Side-chain swaps in an antibody Fv against a Niveibacterium RNA recognition motif protein

This site posed a problem of mixed chemistry. On a largely helical surface, glutamates sat close to lysines and arginines, with hydrophobic side chains among them, so an antibody had to accommodate both charges and nonpolar patches within a small area. The target was an RNA recognition motif domain-containing protein from Niveibacterium, possibly just one domain of it. All structures and binding outcomes here were computed, and none came from measurement.

Target sequence: MSLWIANINPEATDDDIRELVRKYCGIEVPEIRREPGDGTRPAAQLIFPDVNNTVLQEFQKRLHGMFWKERTISVQIM

Starting Fv: VH: DVQLVESGGGLVQPGGSRKLSCAASGFTFSEYDMHWVRQAPEKGLEWVAYILDPKGLKYYADTVKGRFTISRDNPKNTLFLQMTSLRSEDTAMYYCARGDYDEKNGANPMDVWGAGTTVTVSS VL: DIQLTQSPASLAVSLGQRVTISCRASESPIYNGLSYIQWYQQKPGQPPKLLIYATSKLYSGVPARFSGSGSGTDFSLNIHPVEEDDIAMYFCQQIGLFHVTFGGGTKLEIK

Predicted complex (target, then binder):
């Protein structure tokens, strides 16, 4: 199971993403896969191999639509 | 001075309603998660509810779901607990507490507590 | 829901002795649930006060004779040397995704 986070600030690092998830979801992200696209609206896949769907839905609920690093991020379960 | 002051307790008949308030001062209230925790006479602590900023998400103990509503008025620095359908087992001291996120360790302890307000549900 | 079981439920010790209070979680954390254990002290007639957060971090103003440790499902609070001011109830706590859980408490007395 994974989360897809879109519209990430291009300057956001993996550590920035880990801190976001730690603060609002209370978990360390096991694996981050970056998707640069054309560079204007980077995205990332956050992979949670041991997280069930109910927990992943709560992570989405906490993060989706948040204004973070000057952008409104969107979060989808994949 | 960071301070939390609860009010609104008192004697209530079973099935009744009561709204508790918690006045916050000395910090930027809107930036903190807030909790209600209760303690029955000579018993342990029981978490009741919390409200998470910035999205205002609300979570409740199973024992109070559907009967209690946590809310906050950030401009007035006030946390609320609306209680309905009160039962004798809801008799307790009710504390409000501030959740203080520790970015270094990812913990969110309850670092500041009020003195509490007592709700007594007489049967 | 994660349950926290404290032991012992009560104890009486002499001044200067070492006390260890145990807190056991019903589940081991796997990216969700038990991230860290907090410890609170509650003296008679007072609200709880934070002692230890994130399992082992001493809260500001708390004496160094308090310490916390643990991992997985097993955590402990240590007090050494015990002083008269330590007469209180002690509670462990964890904050999960949907619920917050306190241990049942441990009453410390000085004999």
């Amino acid at each position: 199971m994974s989360l897809w986070i879109a519209n990430i600030n291009p300057e956001a690092t993996d550590d920035d993403i880990r801190e976001l998830v730690r603060k609002y979801c209370g978990i360390e992200v096991p694996e981050i896969r970056r998707e640069p696209g054309d560079g204007t609206r980077p995205a990332a896949q956050l992979i949670f191999p041991d997280v069930n769907n109910t927990v992943l839905q709560e992570f989405q609920k906490r993060l989706h639509g948040m204004f973070w690093k000057e952008r409104t991020i969107s979060v989808q379960i994949m | 001075d960071v301070q939390l002051v609860e009010s609104g307790g008192g004697l209530v008949q079973p099935g009744g309603s009561r709204k508790l308030s918690c006045a916050a001062s000395g910090f930027t209230f809107s930036e903190y998660d807030m909790h209600w925790v209760r303690q029955a006479p000579e018993k342990g602590l029981e978490w009741v509810a919390y409200i998470l900023d910035p999205k205002g998400l609300k979570y409740y103990a199973d024992t109070v779901k559907g009967r209690f509503t946590i809310s906050r008025d950030n401009p007035k620095n006030t946390l609320f607990l609306q209680m309905t359908s009160l039962r004798s087992e809801d008799t307790a001291m009710y504390y409000c507490a501030r959740g203080d996120y520790d970015e270094k360790n990812g913990a969110n302890p309850m670092d500041v507590w009020g003195a509490g307000t007592t709700v007594t549900v007489s049967s | 829901d994660i349950q926290l079981t404290q032991s012992p439920a009560s104890l009486a010790v002499s001044l200067g002795q070492r006390v260890t209070i145990s807190c056991r979680a019903s589940e081991s954390p796997i990216y969700n649930g038990l991230s860290y254990i907090q410890w609170y002290q509650q003296k008679p007639g007072q609200p709880p006060k934070l002692l230890i957060y994130a399992t082992s971090k001493l809260y500001s103003g708390v004496p160094a004779r308090f310490s916390g440790s643990g991992s997985g499902t097993d955590f402990s609070l240590n007090i050494h040397p015990v002083e008269e001011d330590d007469i209180a109830m002690y509670f462990c706590q964890q904050i999960g995704l949907f619920h917050v859980t306190f241990g049942g408490g441990t009453k410390l007395e000085i004999k």

Numbering runs sequentially along each chain, with no antibody scheme applied. Antibody residues are marked heavy or light, and "the parent" means the best design at that point.

1. Heavy L52M/G106F with light G33Y was predicted to enhance affinity and became the parent. In CDR-H2, heavy M52 kept the leucine's contact with target R62 and also reached Y24. Heavy F106 in CDR-H3 lay against target R22, which glycine had only grazed, and light Y33 in CDR-L1 made new contacts with target I27 and E28. The added packing probably outweighed a lost hydrogen bond from heavy Y50 to target R62, though no single swap could be credited.

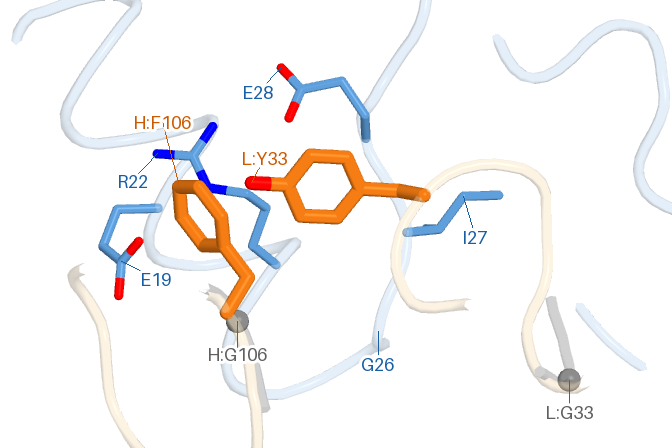
Light G33Y and heavy G106F near target R22, I27 and E28, with the old binder overlaid on the new pose, old side chains gray, new ones orange and target residues blue. These views use one predicted model apiece and draw its polar contacts as dashes; the text follows the consensus of the predictions, so the two can differ.

2. Versus the parent, heavy P54V was probably an equally good binder, and it was not kept. Valine covered target Y24 and M66 as proline had, suggesting that either small nonpolar side chain suited this patch.

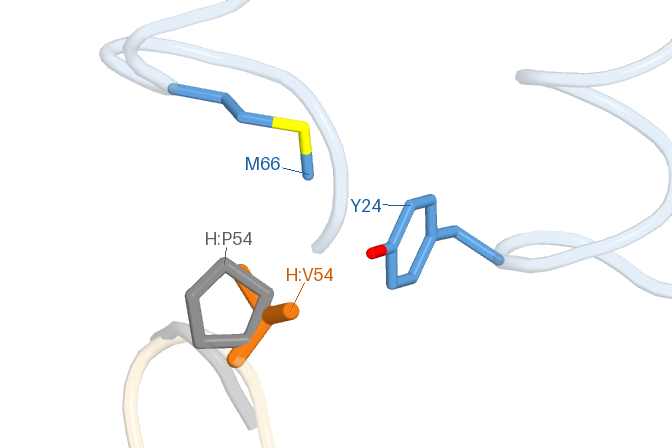
Heavy P54V beside target Y24 and M66.

3. Heavy D53E with light S35G strengthened predicted binding, and both were carried forward. Heavy 53 only brushed target Y24 before and after, while light 35 had no stable contact either way. Light Y33 gained packing on target G26, so a loop adjustment was possible, but the swapped residues' own contacts offered no explanation.

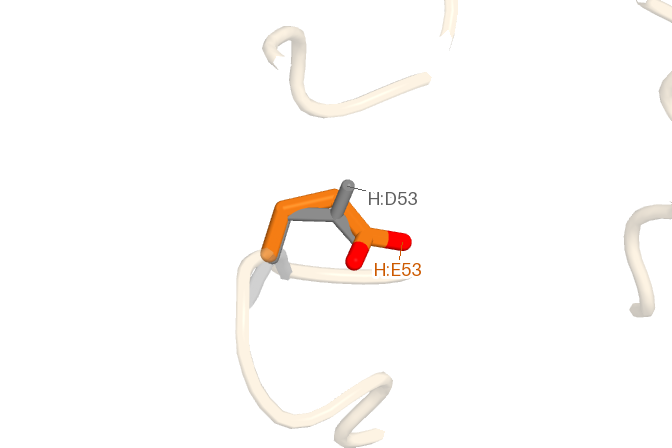
Heavy D53E, with no target residue close enough to draw.

4. With light Y33R/L34F in the binder, modelled affinity held, and the parent stayed. Light R33 still rested on target G26 and added a hydrogen bond to the backbone of K23, while light 34 remained out of steady contact. The extra bond brought no evident net gain.

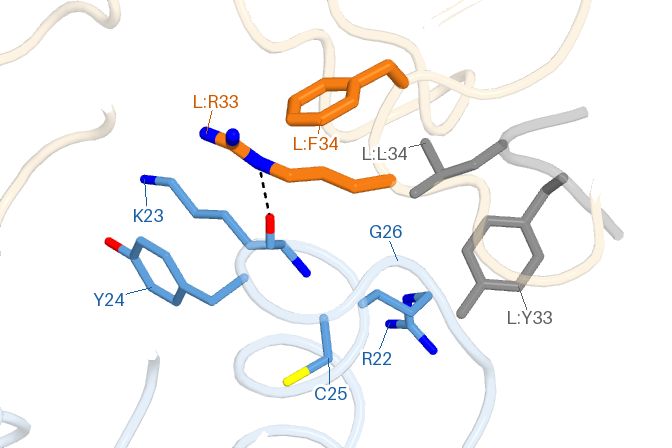
Light Y33R/L34F near target K23 and G26, with the old binder overlaid on the new pose.

5. In silico, the affinity of heavy L57R with light F98R declined sharply, and the pair was dropped. Heavy L57 in CDR-H2 had lain against target K61 and R62, and light F98 in CDR-L3 against target E58. The variant could not be placed reliably, so its contacts were unknown. Adding positive charge near target K61 and R62 was a plausible liability.

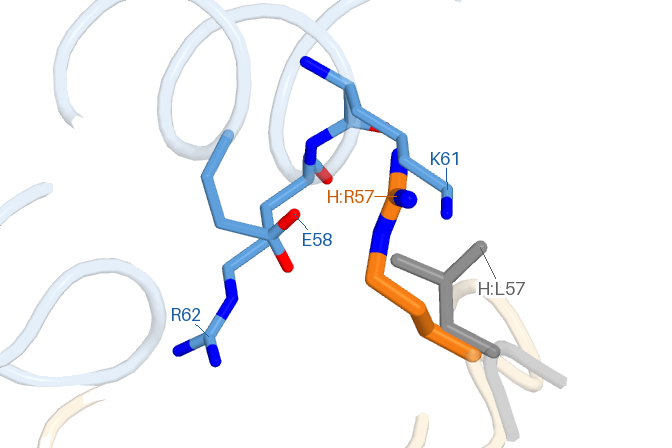
Heavy L57R near target E58, K61 and R62, with the variant overlaid on the earlier design's pose.

6. Heavy L57R alone was predicted to lower affinity and was discarded. The arginine kept the packing on target K61 and R62 and formed a salt bridge with E58, but brought its charge close to K61. Leucine probably suited the spot because it could cover the hydrocarbon stems of these basic residues without a polar group. The loss was smaller than in variant 5, suggesting that light F98R had added damage there.

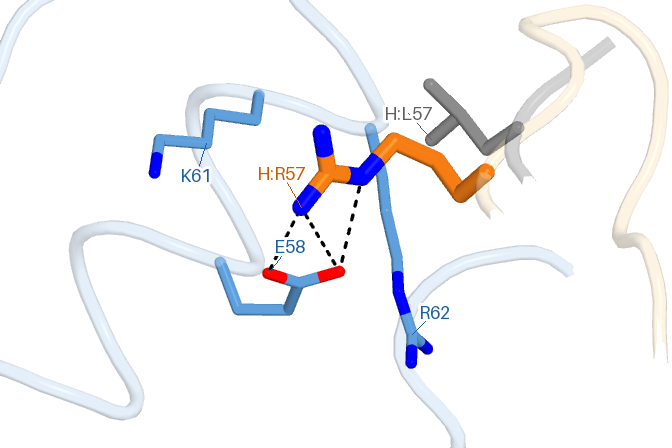
Heavy L57R among target E58, K61 and R62.

7. Against the parent, heavy P54W/L57E with light L97Q was probably a much weaker binder, and it was rejected. No trustworthy pose emerged. The swaps put a bulky ring at the target Y24/M66 patch and polar groups in place of both leucines. Light L97 had been nestled among target V55, E58, F59 and R62. Any of these changes could have been responsible.

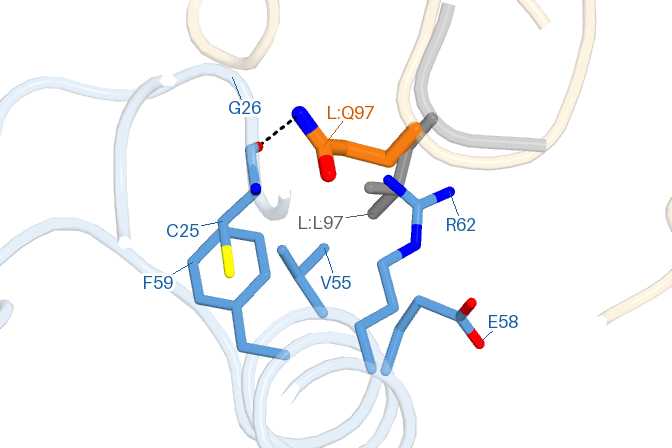
Light L97Q with target V55, E58, F59 and R62.

8. Heavy Y50D/Y101W with light Y33N greatly weakened predicted binding, so the parent stood. Heavy W101 in CDR-H3 packed on target R22 and K23 but lacked the hydrogen bond that tyrosine had made to E19. Heavy D50 lost a faint contact with target R62, light N33 no longer rested on target G26, and heavy M52 came away from target R62. With losses so widespread, no one swap could be blamed.

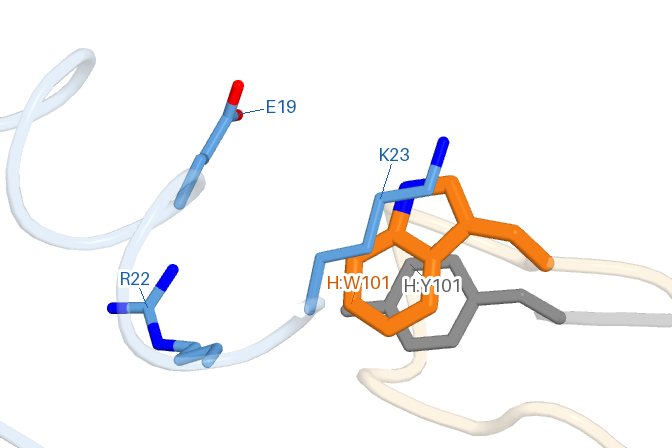
Heavy Y101W beside target E19, R22 and K23.

9. When light L97E went in alone, computed affinity fell steeply, and the swap was dropped. The leucine had packed against target V55, E58, F59 and R62, with its backbone hydrogen-bonded to R62. The variant had no reliable pose, but a carboxylate would probably have been costly to bury beside the hydrophobic pair and acidic E58. A need for nonpolar bulk here also fitted variant 7.

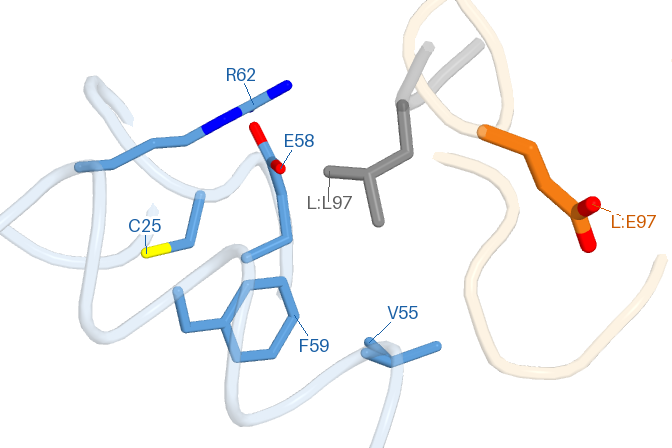
Light L97E with target V55, E58, F59 and R62.

10. In silico, heavy D100Y improved on the parent's affinity and replaced it. Neither side chain at this CDR-H3 position touched the target consistently, so the contacts did not explain the gain. An effect on loop shape or overall charge was conceivable.

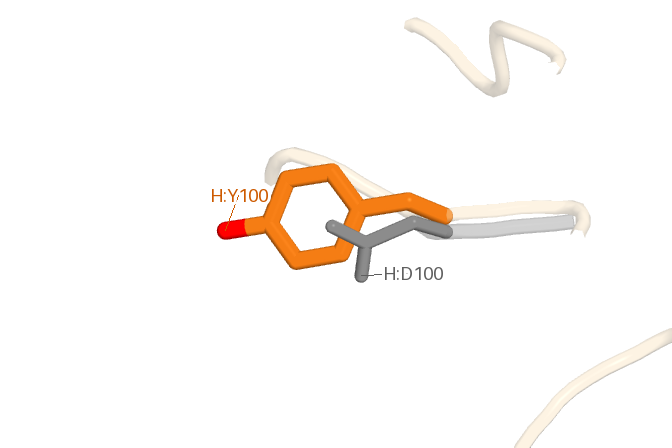
Heavy D100Y, with no target residue within drawing range.

11. Light Y33L was predicted to preserve affinity and was not adopted. In this parent, the tyrosine had a backbone-to-backbone hydrogen bond with target G26 and packed on E28, whereas leucine only skimmed G26 and I27. Together with variant 4, this suggested that tyrosine was not essential here.

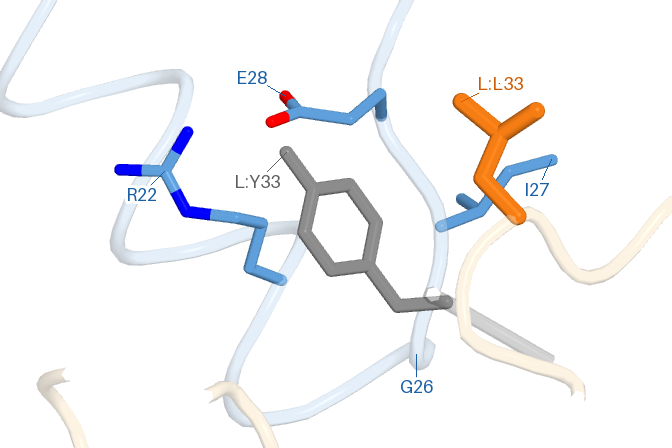
Light Y33L near target G26, I27 and E28.

12. Compared with the parent, heavy L57Q was probably the weaker binder, and leucine stayed. Glutamine kept contact with target R62 but lost K61. The light Y33 backbone bond to target G26 and the light L97 contact with target E58 also disappeared. Since glutamine is neutral, repulsion could not be the whole story at this position, and a preference for nonpolar packing fitted all the replacements tried.

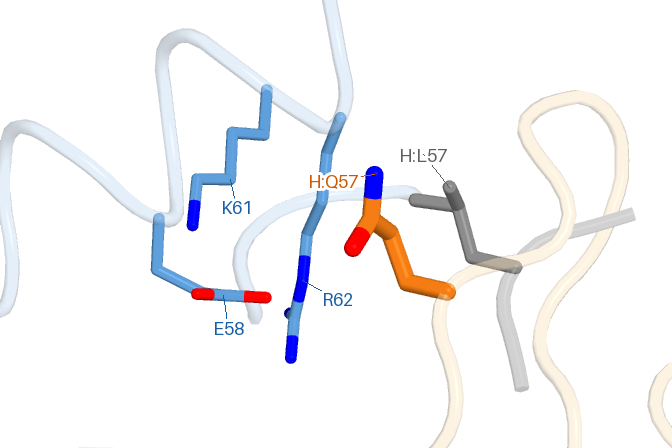
Heavy L57Q beside target E58, K61 and R62.

13. Heavy N108H strengthened modelled binding and was carried forward. The asparagine had made no lasting contact, while histidine hydrogen-bonded to the backbone of target K23. That additional CDR-H3 anchor was the likely source of the gain.

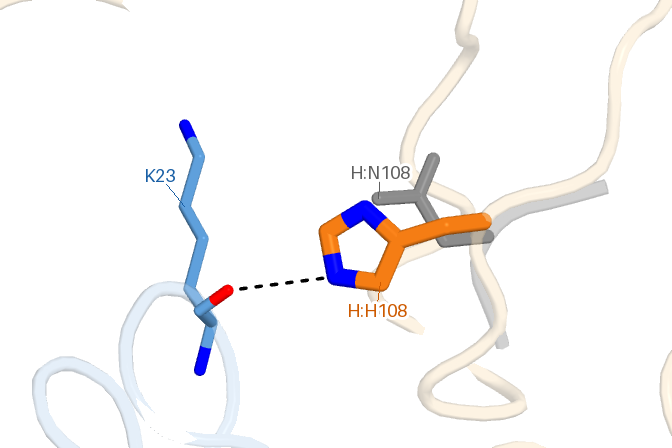
Heavy N108H next to target K23.

14. With heavy P109F and light T55N added, predicted affinity rose, giving a new parent. Neither position, in CDR-H3 and CDR-L2 respectively, had steady target contact before or after. Light Y33 picked up target I27, while heavy Y101 lost packing on target E19. These shifts did not clearly account for the result.

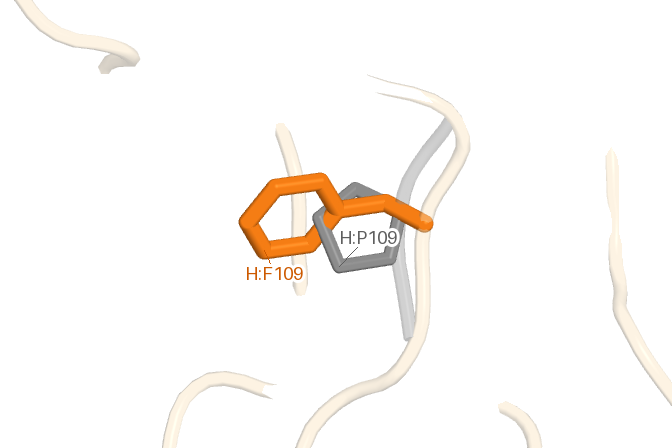
Heavy P109F, with no target residue near enough to show.

15. In silico, heavy K55Y with light F98I fell far below the parent in affinity and was rejected. Heavy K55 had hydrogen-bonded to the backbone of target K61 and H64. Tyrosine bonded to the backbone of H64 and M66 instead and packed on R62 and M66. Light I98 gave up the phenylalanine's contact with target E58 and scarcely reached R62. Losing the lysine's bonding pattern, the aromatic packing, or both could have caused the drop.

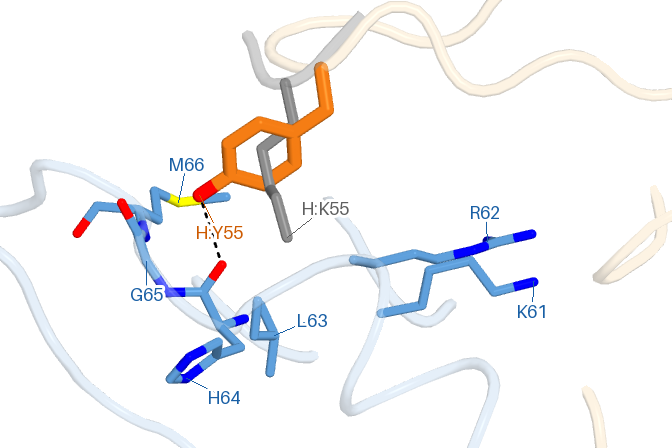
Heavy K55Y near target K61, R62, H64 and M66.

The best design overall was variant 14, carrying heavy L52M/D53E/D100Y/G106F/N108H/P109F and light G33Y/S35G/T55N. It had a confidently modelled interface and was predicted to bind far better than the starting Fv.

Final Fv: VH: DVQLVESGGGLVQPGGSRKLSCAASGFTFSEYDMHWVRQAPEKGLEWVAYIMEPKGLKYYADTVKGRFTISRDNPKNTLFLQMTSLRSEDTAMYYCARGYYDEKNFAHFMDVWGAGTTVTVSS VL: DIQLTQSPASLAVSLGQRVTISCRASESPIYNYLGYIQWYQQKPGQPPKLLIYANSKLYSGVPARFSGSGSGTDFSLNIHPVEEDDIAMYFCQQIGLFHVTFGGGTKLEIK

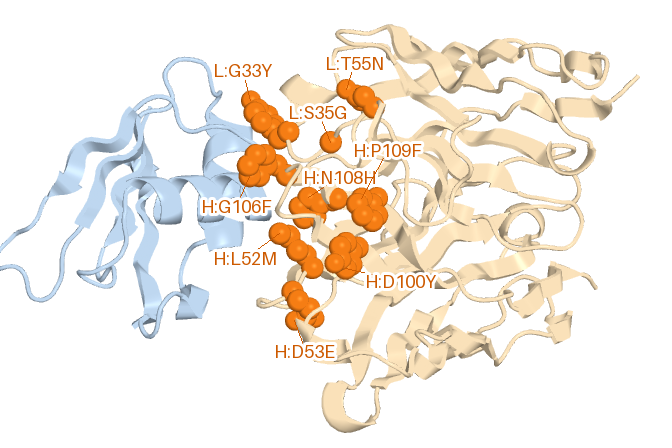
The final complex, with the target pale blue, the binder pale orange and side chains that differ from the start as orange spheres.

The predictions favored nonpolar packing around target R62, supported by hydrogen bonds. The clearest preferences were for leucine at light 97, against target V55 and F59, and at heavy 57, across target K61 and R62. Heavy Y50 and Y59 hydrogen-bonded to target R62 in the final model, while heavy M52 and a small nonpolar residue at heavy 54 covered target Y24. Heavy K55 and light F98 looked worth keeping, although they were only changed alongside other residues.

Toward target E19, R22 and K23, the favored design used heavy Y101 and H108 for hydrogen bonds and heavy F106 for packing. Light 33 tolerated several larger side chains, and some predicted gains came from positions with no steady contact, notably heavy Y100. The main thing the predictions argued against was putting charged or polar groups in place of the two interface leucines, even where a salt bridge could form.